Supplementary Note: Single and Paired Mutations in a Minibinder Against the Transcriptional Regulator MraZ

The target is the transcriptional regulator MraZ from Acetobacteraceae, possibly a single domain of it.

Target sequence: MVGRAGGVGGPRRPLSGGRWPGAVVGAATGAMTQFVGTHFGKLDRKGRISVPAPFRAELEASATSHLVFRISHQHPCIEARSRAVFQQMLESVLSLAHFSEDRDDLEAGLIADSSLMRIDGDGRLVLPEEMVEEVGLGEAVAFLGKGDRFEIWDAEKAKAHVAEAKARVREKRLTLAAMPLNTTPRAVP
Starting minibinder sequence: SVPALIELLKSITRRLAKKEGGSEDEQAAAVAEFERRIREAREAGKEITDSLLYSIFFDVAFEIMQ

The predicted pose of the binder on its target:
Amino acid sequence: MVGRAGGVGGPRRPLSGGRWPGAVVGAATGAMTQFVGTHFGKLDRKGRISVPAPFRAELEASATSHLVFRISHQHPCIEARSRAVFQQMLESVLSLAHFSEDRDDLEAGLIADSSLMRIDGDGRLVLPEEMVEEVGLGEAVAFLGKGDRFEIWDAEKAKAHVAEAKARVREKRLTLAAMPLNTTPRAVP
Amino acid sequence: SVPALIELLKSITRRLAKKEGGSEDEQAAAVAEFERRIREAREAGKEITDSLLYSIFFDVAFEIMQ
């Protein structure tokens, strides 16, 4: 089931399926953020960091000035989603709780480890000191795009994570190529 | 209680997968993935707290909705 996102993501948004209102009013904006790529940056002593230009462009296109931050339970990183994407998920989940006590508990539990952060006019964020310390962020950080979210990692831990993923891919290629064939990656259409 | 929260989150997981158009098999698979991540956390030595359960659920819910 780890491929769930790929299966759900099959249908694409029409390129020009609807007229954009004059202002970006967010009719479909919250579901459409797309963060891709790896970008490196620096965290200053005040906990400030610049959001990479491609990620800022995505947030501006969705009229987003706020991000919801959560520490990952799986990786030593901070996960960031637009407020609209987070709110959409929260509303969808809460609508499925049949009893008000369950809904109240779900809402409290889902929000408990979340922090709402504003991007300033210069495209910078101030990361909470507690999150920086818990994740172990150093001066050099990496932003990893993951579609509807991005992740903030210590740069060296991000590099190790990517290297581990590449090693697993290489190992799978060697297993598939039982004969001594081409072991170097090649472009495949 | 932890057992009760697990059952609530399983039921919400199933309903979310159904709402997103999942077949009965896909609904069951979503619940199984939630359960698998809980088992993985136990095997890694983590205490299964409400906070951890909500965190696991959060990730599964987003994967369903993507």
């Amino acid at each position: 089931m780890v491929g769930r996102a790929g299966g759900v993501g099959g249908p694409r948004r029409p390129l020009s399926g609807g007229r954009w209102p004059g202002a970006v009013v967010g009719a479909a904006t919250g579901a459409m953020t797309q963060f891709v790529g790896t970008h490196f940056g620096k965290l200053d002593r005040k906990g400030r960091i610049s959001v990479p230009a491609p990620f800022r462009a995505e947030l501006e296109a969705s009229a987003t000035s706020h991000l919801v931050f959560r520490i990952s339970h799986q990786h030593p990183c901070i996960e960031a989603r637009s407020r609209a994407v987070f709110q959409q998920m929260l509303e969808s989940v809460l609508s499925l709780a049949h009893f008000s006590e369950d809904r109240d508990d779900l809402e409290a539990g889902l929000i408990a480890d979340s922090s709402l952060m504003r991007i300033d006019g210069d495209g910078r964020l101030v990361l909470p000191e507690e999150m920086v310390e818990e994740v172990g962020l150093g001066e050099a950080v990496a932003f990893l795009g993951k579609g509807d979210r991005f992740e903030i990692w210590d740069a060296e831990k991000a590099k190790a994570h990517v290297a581990e993923a590449k090693a697993r891919v290489r190992e799978k290629r060697l297993t598939l190529a039982a004969m001594p064939l081409n072991t170097t990656p090649r472009a495949v259409p | 209680s932890v057992p009760a929260l697990i059952e609530l989150l399983k039921s919400i997981t199933r309903r979310l997968a159904k709402k997103e158009g999942g077949s009965e098999d896909e609904q069951a698979a979503a619940v199984a993935e939630f359960e698998r991540r809980i088992r993985e956390a136990r095997e890694a030595g983590k205490e299964i707290t409400d906070s951890l359960l909500y965190s696991i659920f959060f990730d599964v819910a987003f994967e369903i909705m993507q």

All structures and all effects on binding described here are computed from models, and none has been tested by experiment.

Design 1. The first mutation places isoleucine in place of Phe58, in the third helix of the binder. In the starting design, Phe58 lies against the target's Arg70, Phe86, Met89 and Leu110, a mostly hydrophobic patch with one basic residue at its edge. The mutation is strongly disfavored by the calculation, and the starting sequence remains the working design. The model does not settle on a dependable placement for the variant, so there are no new contacts to read. Isoleucine is hydrophobic too, but it is smaller and lacks the aromatic ring; whether that accounts for the result cannot be told from the contacts.

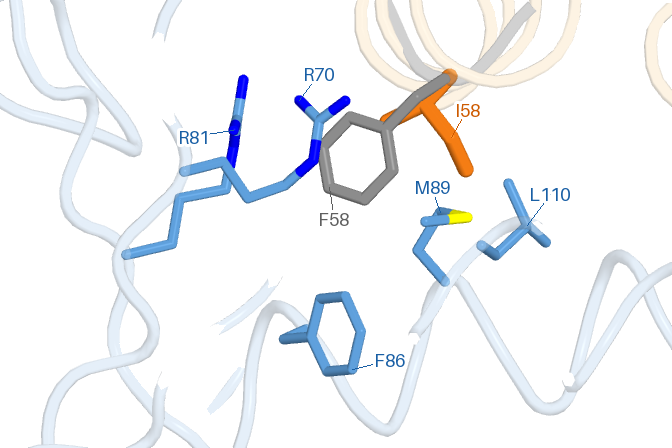
Isoleucine in place of Phe58, laid onto the earlier design's pose, with the old side chain in gray, the new one in orange and target residues Arg70, Arg81, Phe86, Met89 and Leu110 in blue. In every panel, a dashed line is a polar contact in that particular model; a bond that most other predictions lack is treated as absent in the text.

Design 2. Here arginine stands in place of Tyr54, also in the third helix. Tyr54 hydrogen-bonds to the backbone of the target's Asp105 and rests against the target's Leu106, Gly109 and Leu110. By the model, the arginine variant is far less likely to bind, and Tyr54 stays. Arg54 forms a salt bridge with Asp105 and still touches Leu106 and Gly109, but its contact with Leu110 is gone. The pose also shifts, and the binder's Phe58 loses Arg70 and Phe86 of the target. A likely reason is that a charged side chain suits Asp105 but not the hydrophobic surface beside it.

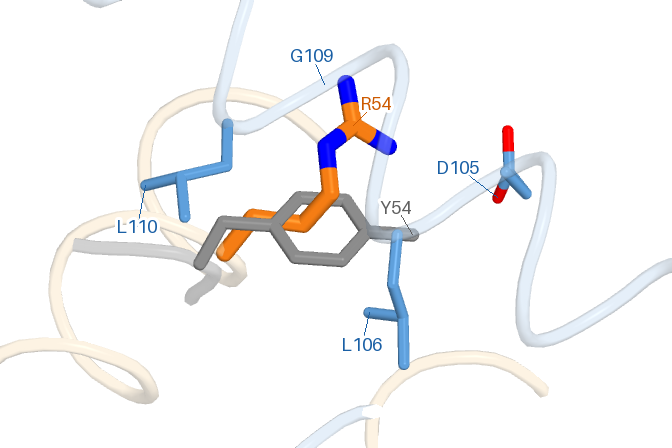
Arginine in place of Tyr54, with target residues Asp105, Leu106, Gly109 and Leu110.

Design 3. Lysine is introduced in place of Glu33, in the second helix of the binder. Glu33 has no steady contact with the target. The variant nevertheless comes out far behind in the prediction, so Glu33 is kept. No trustworthy pose emerges for it. The mutation reverses a charge, but with no contact at this position before the change, the interface offers no explanation for so large an effect.

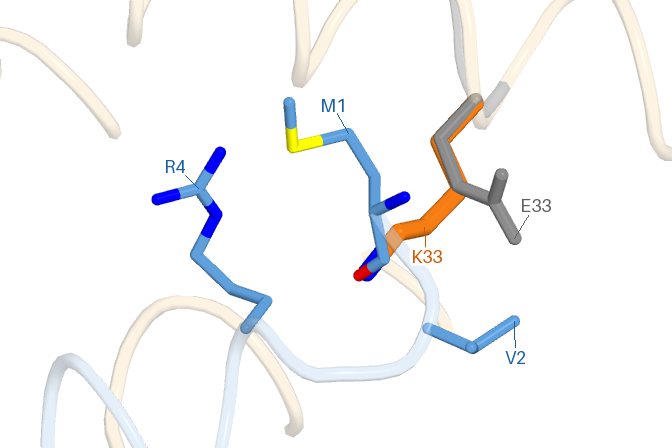
Lysine in place of Glu33, laid onto the earlier design's pose, with target residues Met1, Val2 and Arg4.

Design 4. Two mutations are made together: valine in place of Ala61, in the third helix, and histidine in place of Gln66, at the C-terminal end. Ala61 makes only slight contact with the target's Met89 and Val93, while Gln66 hydrogen-bonds to the target's Asp148 and lies against it. The pair is expected to hurt binding badly, and neither mutation is carried forward. The modelled complex is too uncertain to show what replaces the old contacts. Valine adds bulk and histidine changes the polar group, but the two effects cannot be separated here.

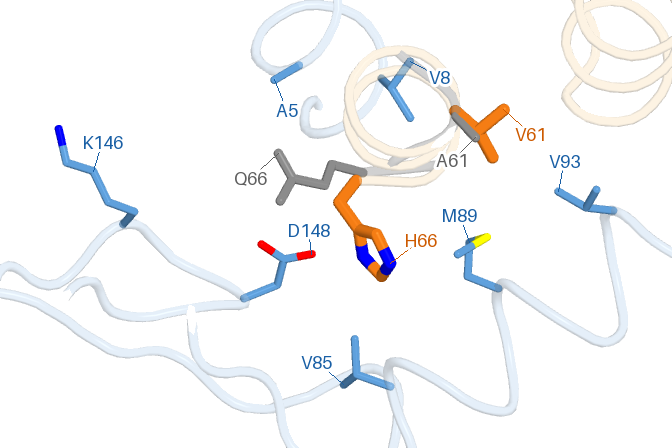
Valine in place of Ala61 and histidine in place of Gln66, laid onto the earlier design's pose, with target residues Ala5, Val8, Val85, Met89, Val93, Lys146 and Asp148.

Design 5. Isoleucine takes the place of Leu9, in the first helix. Leu9 sits at the margin of the interface, just reaching the target's Leu106. The calculation strongly disfavors the change, and Leu9 is retained. Again the variant has no reliable placement. Leucine and isoleucine are equally greasy and nearly equal in size, so the contacts do not explain the outcome.

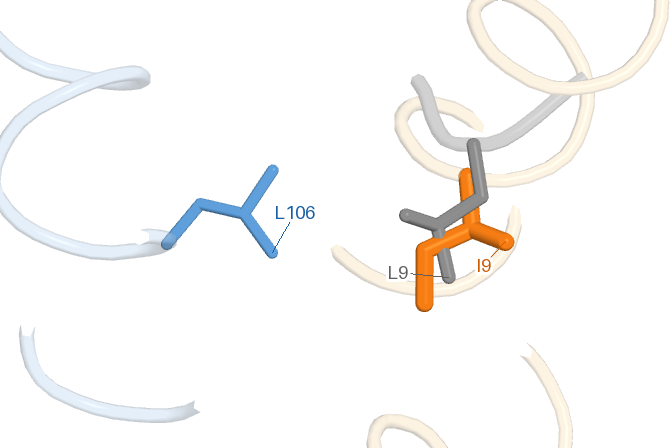
Isoleucine in place of Leu9, with target residue Leu106.

Design 6. The mutation is glutamine in place of Arg37, in the second helix. Arg37 only grazes the target's Gln74, in a loop. The glutamine variant comes out ahead in the prediction and becomes the working design, so Gln37 is carried forward. Gln37 now hydrogen-bonds to the target's His73, next to Gln74 in the same loop. A neutral, polar side chain probably suits this loop, where the arginine had found no firm partner.

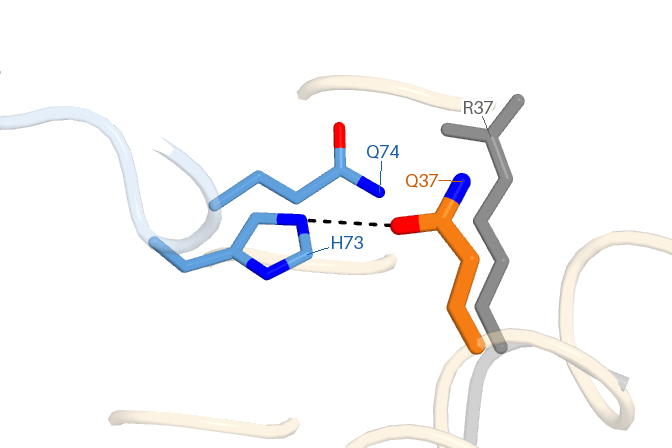
Glutamine in place of Arg37, with target residues His73 and Gln74.

Design 7. Lysine is tried in place of Leu8, in the first helix. In the working design Leu8 packs against the target's Asp102 and Leu106. The mutation is predicted to be very harmful, and Leu8 stays. The variant yields no pose that can be relied on. Lysine could in principle pair with the acidic Asp102, but it would also set a charge near Leu106, which may be why leucine is preferred.

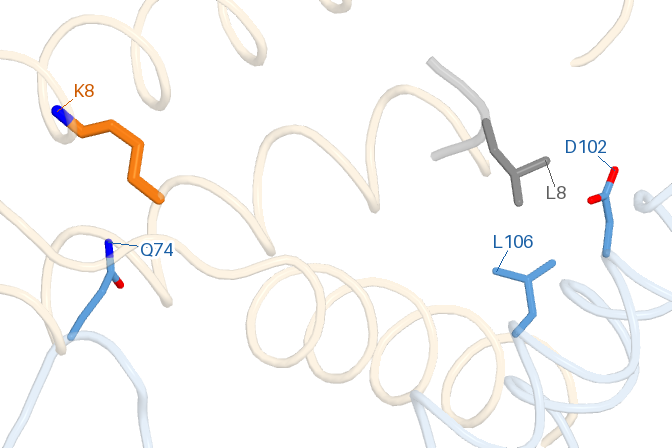
Lysine in place of Leu8, laid onto the earlier design's pose, with target residues Gln74, Asp102 and Leu106.

Design 8. This design combines isoleucine in place of Arg15, in the first helix, with phenylalanine in place of Leu52, in the third. Arg15 hydrogen-bonds to the backbone of the target's Leu96 and to the target's His98, and also lies against both residues; Leu52 covers the target's His73. Together the two mutations are much less likely to bind, by the model, and both are dropped. Ile15 keeps only the contact with Leu96, and Phe52 still meets His73. The pose shifts, and two hydrogen bonds elsewhere disappear: from the binder's Lys46 to the backbone of His73, and from the binder's Ser55 to the target's Arg70. Isoleucine cannot replace the polar contacts of Arg15, a plausible part of the cause, though the share of each mutation is unknown.

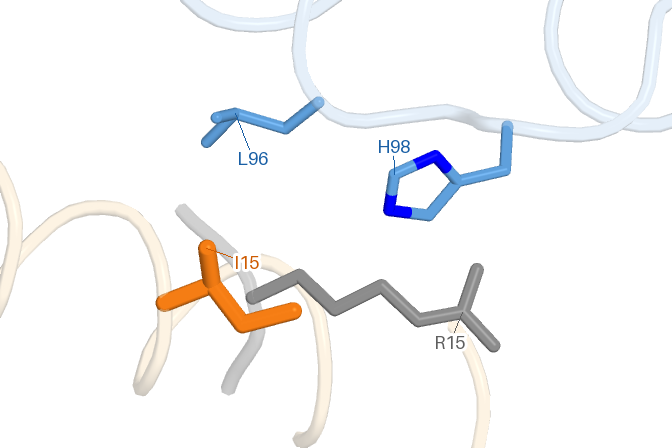
Isoleucine in place of Arg15, with target residues Leu96 and His98.

Design 9. Two residues of the third helix change together: phenylalanine in place of Tyr54 and tyrosine in place of Phe62. Tyr54 has the contacts described for Design 2, with Asp105, Leu106, Gly109 and Leu110 of the target. Phe62 packs on the target's Arg81, Val85 and Met89. The pair is favored by the calculation, and both mutations enter the working design. Phe54 gives up the hydrogen bond to the Asp105 backbone but keeps Leu106, Gly109 and Leu110. Tyr62 now lies against the target's Arg81 and Arg149 and hydrogen-bonds to Asp148, while Ser55 loses its hydrogen bond to Arg70. Each aromatic ring seems matched to its surroundings, hydrophobic at 54 and more polar at 62, but the gain belongs to the pair.

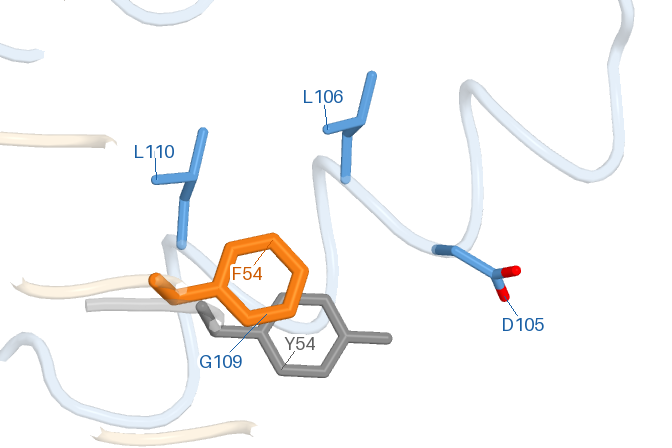
Phenylalanine in place of Tyr54, with target residues Asp105, Leu106, Gly109 and Leu110.

Design 10. Tyrosine is placed in place of Phe57, in the third helix. Phe57 packs on the target's Val93 and Leu110, both hydrophobic. The variant falls far behind in the prediction, and Phe57 is kept. Its position against the target is left unresolved by the model. The added hydroxyl may be unwelcome between two greasy residues.

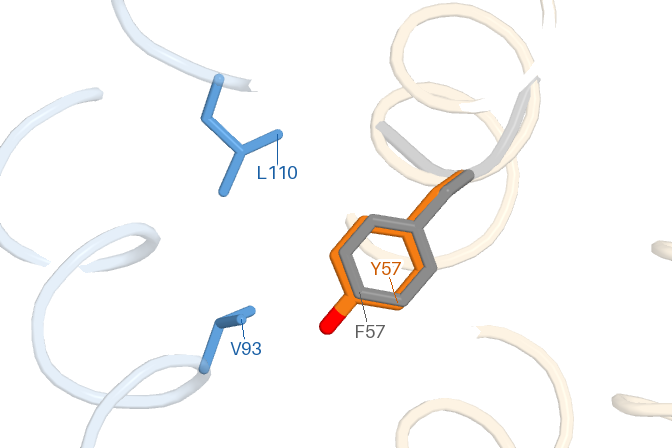
Tyrosine in place of Phe57, laid onto the earlier design's pose, with target residues Val93 and Leu110.

Design 11. Glutamate replaces Asp50, near the start of the third helix, a residue with no steady contact with the target. The mutation is predicted to be harmless, neither helping nor hurting noticeably, and the working design keeps Asp50. Glu50 likewise finds no steady contact. The charge is the same and the side chain only slightly longer, which fits the lack of effect.

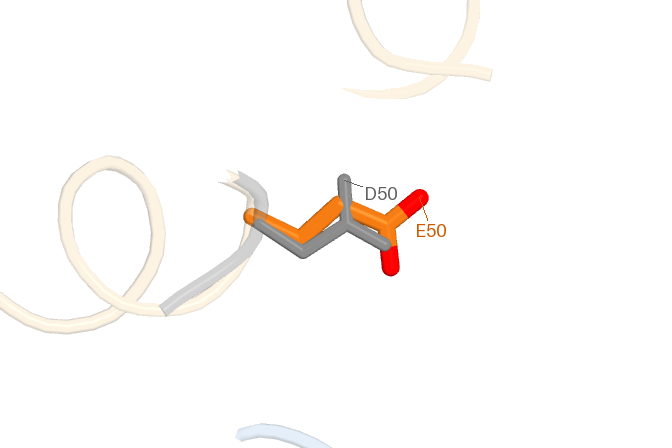
Glutamate in place of Asp50, with no target residue close enough to be drawn.

Design 12. Arginine is substituted in place of Gln66, at the C-terminal end, where the glutamine hydrogen-bonds to the target's Asp148. The calculation is indifferent to this change, and Gln66 remains. Arg66 forms a salt bridge with Asp148 but also comes near the target's Arg149, a like charge, and the pose shifts. Attraction to one neighbor and repulsion from the other may roughly cancel.

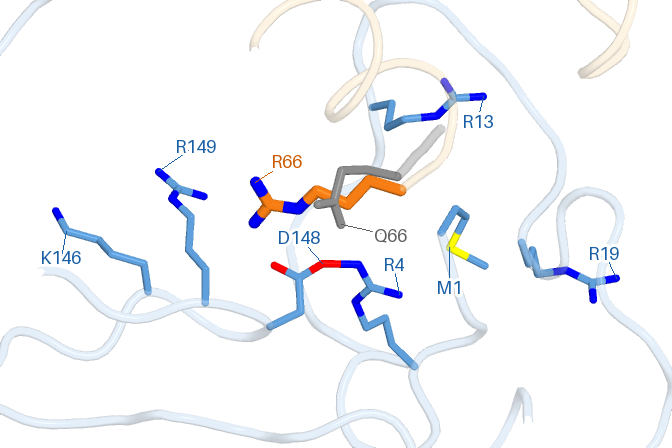
Arginine in place of Gln66, with target residues Met1, Arg4, Arg13, Arg19, Lys146, Asp148 and Arg149.

Design 13. Tyrosine now stands in place of Leu9, the first-helix residue that just reaches the target's Leu106. It is expected to hurt binding severely, and Leu9 is retained. Tyr9 does pack on Leu106, as does the binder's Phe57, but the binder's Leu8 and Phe54 lose that same residue and Phe57 loses the target's Leu110. The larger ring probably gains its contact by displacing neighbors.

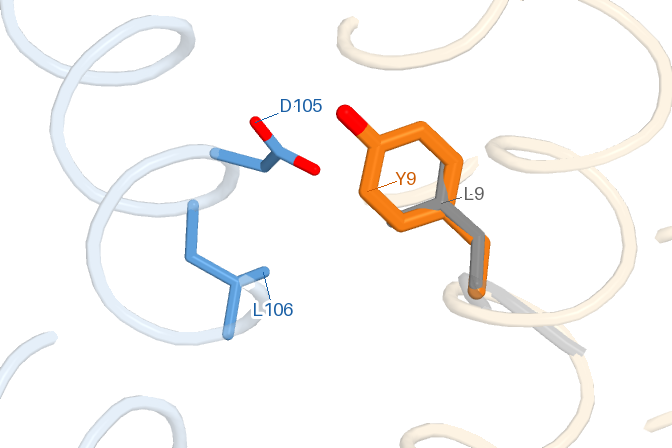
Tyrosine in place of Leu9, with target residues Asp105 and Leu106.

Design 14. The mutation is histidine in place of Tyr62, the tyrosine introduced in Design 9, which touches the target's Arg81 and Arg149 and hydrogen-bonds to Asp148. The variant is neither more nor less likely to bind, by the model, and Tyr62 stays. His62 hydrogen-bonds to both Arg81 and Asp148 and also touches Met89 and Arg149, while the binder's Glu63 gains a salt bridge with Arg149. Both side chains are aromatic and polar, which may be why they are interchangeable here.

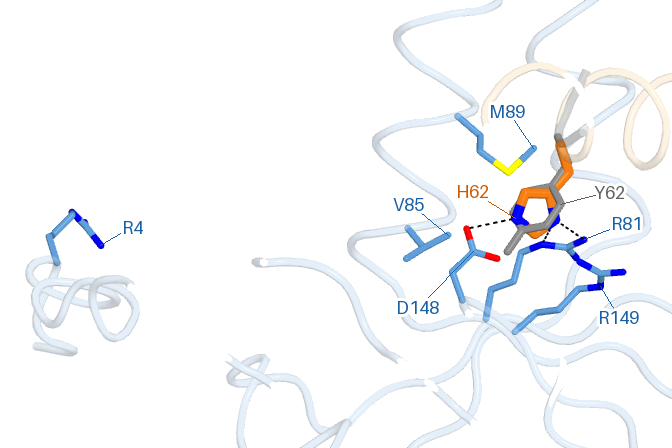
Histidine in place of Tyr62, with target residues Arg4, Arg81, Val85, Met89, Asp148 and Arg149.

Design 15. Tryptophan is put in place of Phe57, which packs on the target's Val93 and Leu110. This mutation is strongly disfavored by the calculation, so Phe57 stays once more. Trp57 holds on to both contacts, and the first helix adds some: Ile12 to the target's Ala97 and Leu16 to Val93. The binder's Lys19, however, loses its hydrogen bond to the target's Ser95. The tryptophan may simply be too bulky, although the contacts alone do not account for so large a drop.

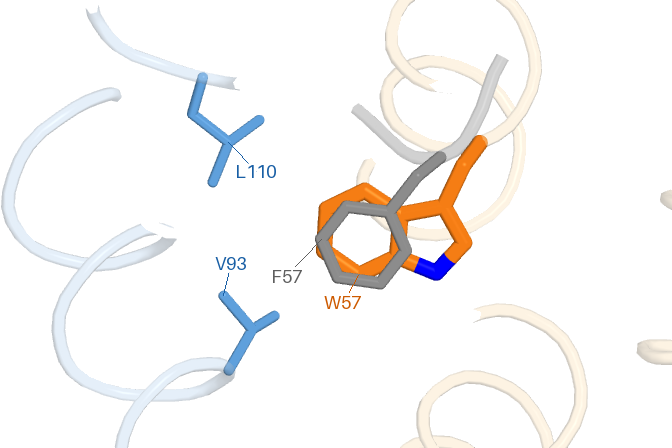
Tryptophan in place of Phe57, with target residues Val93 and Leu110.

Design 16. Isoleucine is again set in place of Phe58, as in Design 1, but now in a binder carrying Gln37, Phe54 and Tyr62. In this setting Phe58 packs on the target's Arg70, Arg81, Phe86, Met89 and Leu110. This time the mutation is predicted to be helpful, and Ile58 joins the working design. Ile58 keeps Arg70, Met89 and Leu110. Around it, Ser55 regains its hydrogen bond to Arg70, Tyr62 reaches the target's Val85 and Met65 reaches Gln88, while Tyr62 loses its hydrogen bond to Asp148 and Asp59 its packing on His73. The smaller side chain may let its neighbors settle closer, but only in the altered background; which earlier mutation makes the difference is not isolated.

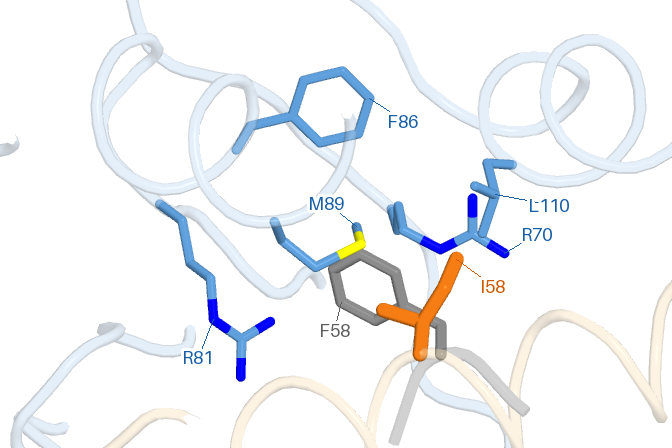
Isoleucine in place of Phe58, with target residues Arg70, Arg81, Phe86, Met89 and Leu110.

Design 16 is the best of the series, and is predicted to bind far better than the starting design. It differs from the start by glutamine at 37, phenylalanine at 54, isoleucine at 58 and tyrosine at 62.

Final minibinder sequence: SVPALIELLKSITRRLAKKEGGSEDEQAAAVAEFERQIREAREAGKEITDSLLFSIFIDVAYEIMQ

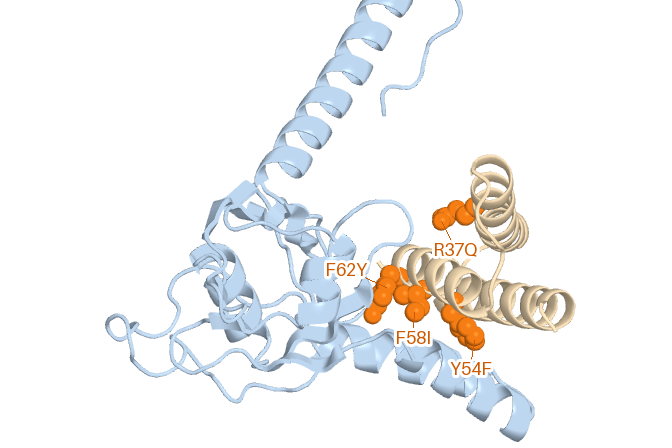
The whole final complex, with the target in pale blue, the binder in pale orange and the side chains that differ from the start as orange spheres.

What this target wants from a binder, as far as the predictions go, is a hydrophobic core with polar contacts around it. The core lies on the target's Val93, Leu106, Gly109 and Leu110. Phenylalanine is favored at position 57, where both tyrosine and tryptophan fare much worse. Position 54 favors an aromatic side chain over arginine; phenylalanine serves well there, though it was tested only together with tyrosine at 62. In the first helix, leucine is favored at 8 over lysine, and at 9 over isoleucine and tyrosine, even though Leu9 hardly touches the target.

Position 58 needs a hydrophobic residue, but the choice depends on the rest of the binder: isoleucine is predicted to hurt in the starting design and to help in the later one. At the polar rim, glutamine at 37 is favored for its hydrogen bond to His73. Position 62, near Arg81 and Asp148, accepts tyrosine or histidine equally well, and position 66, beside Asp148, accepts glutamine or arginine. Arg15, with its hydrogen bonds to the Leu96 backbone and to His98, is probably worth keeping, although its loss was tested only alongside a change at 52.

The predictions advise against charge facing the hydrophobic core, against extra bulk at 9 and 57, and against assuming that residues away from the interface are free to change: aspartate to glutamate at 50 is harmless, but reversing the charge at 33 is predicted to be costly for reasons the contacts do not show.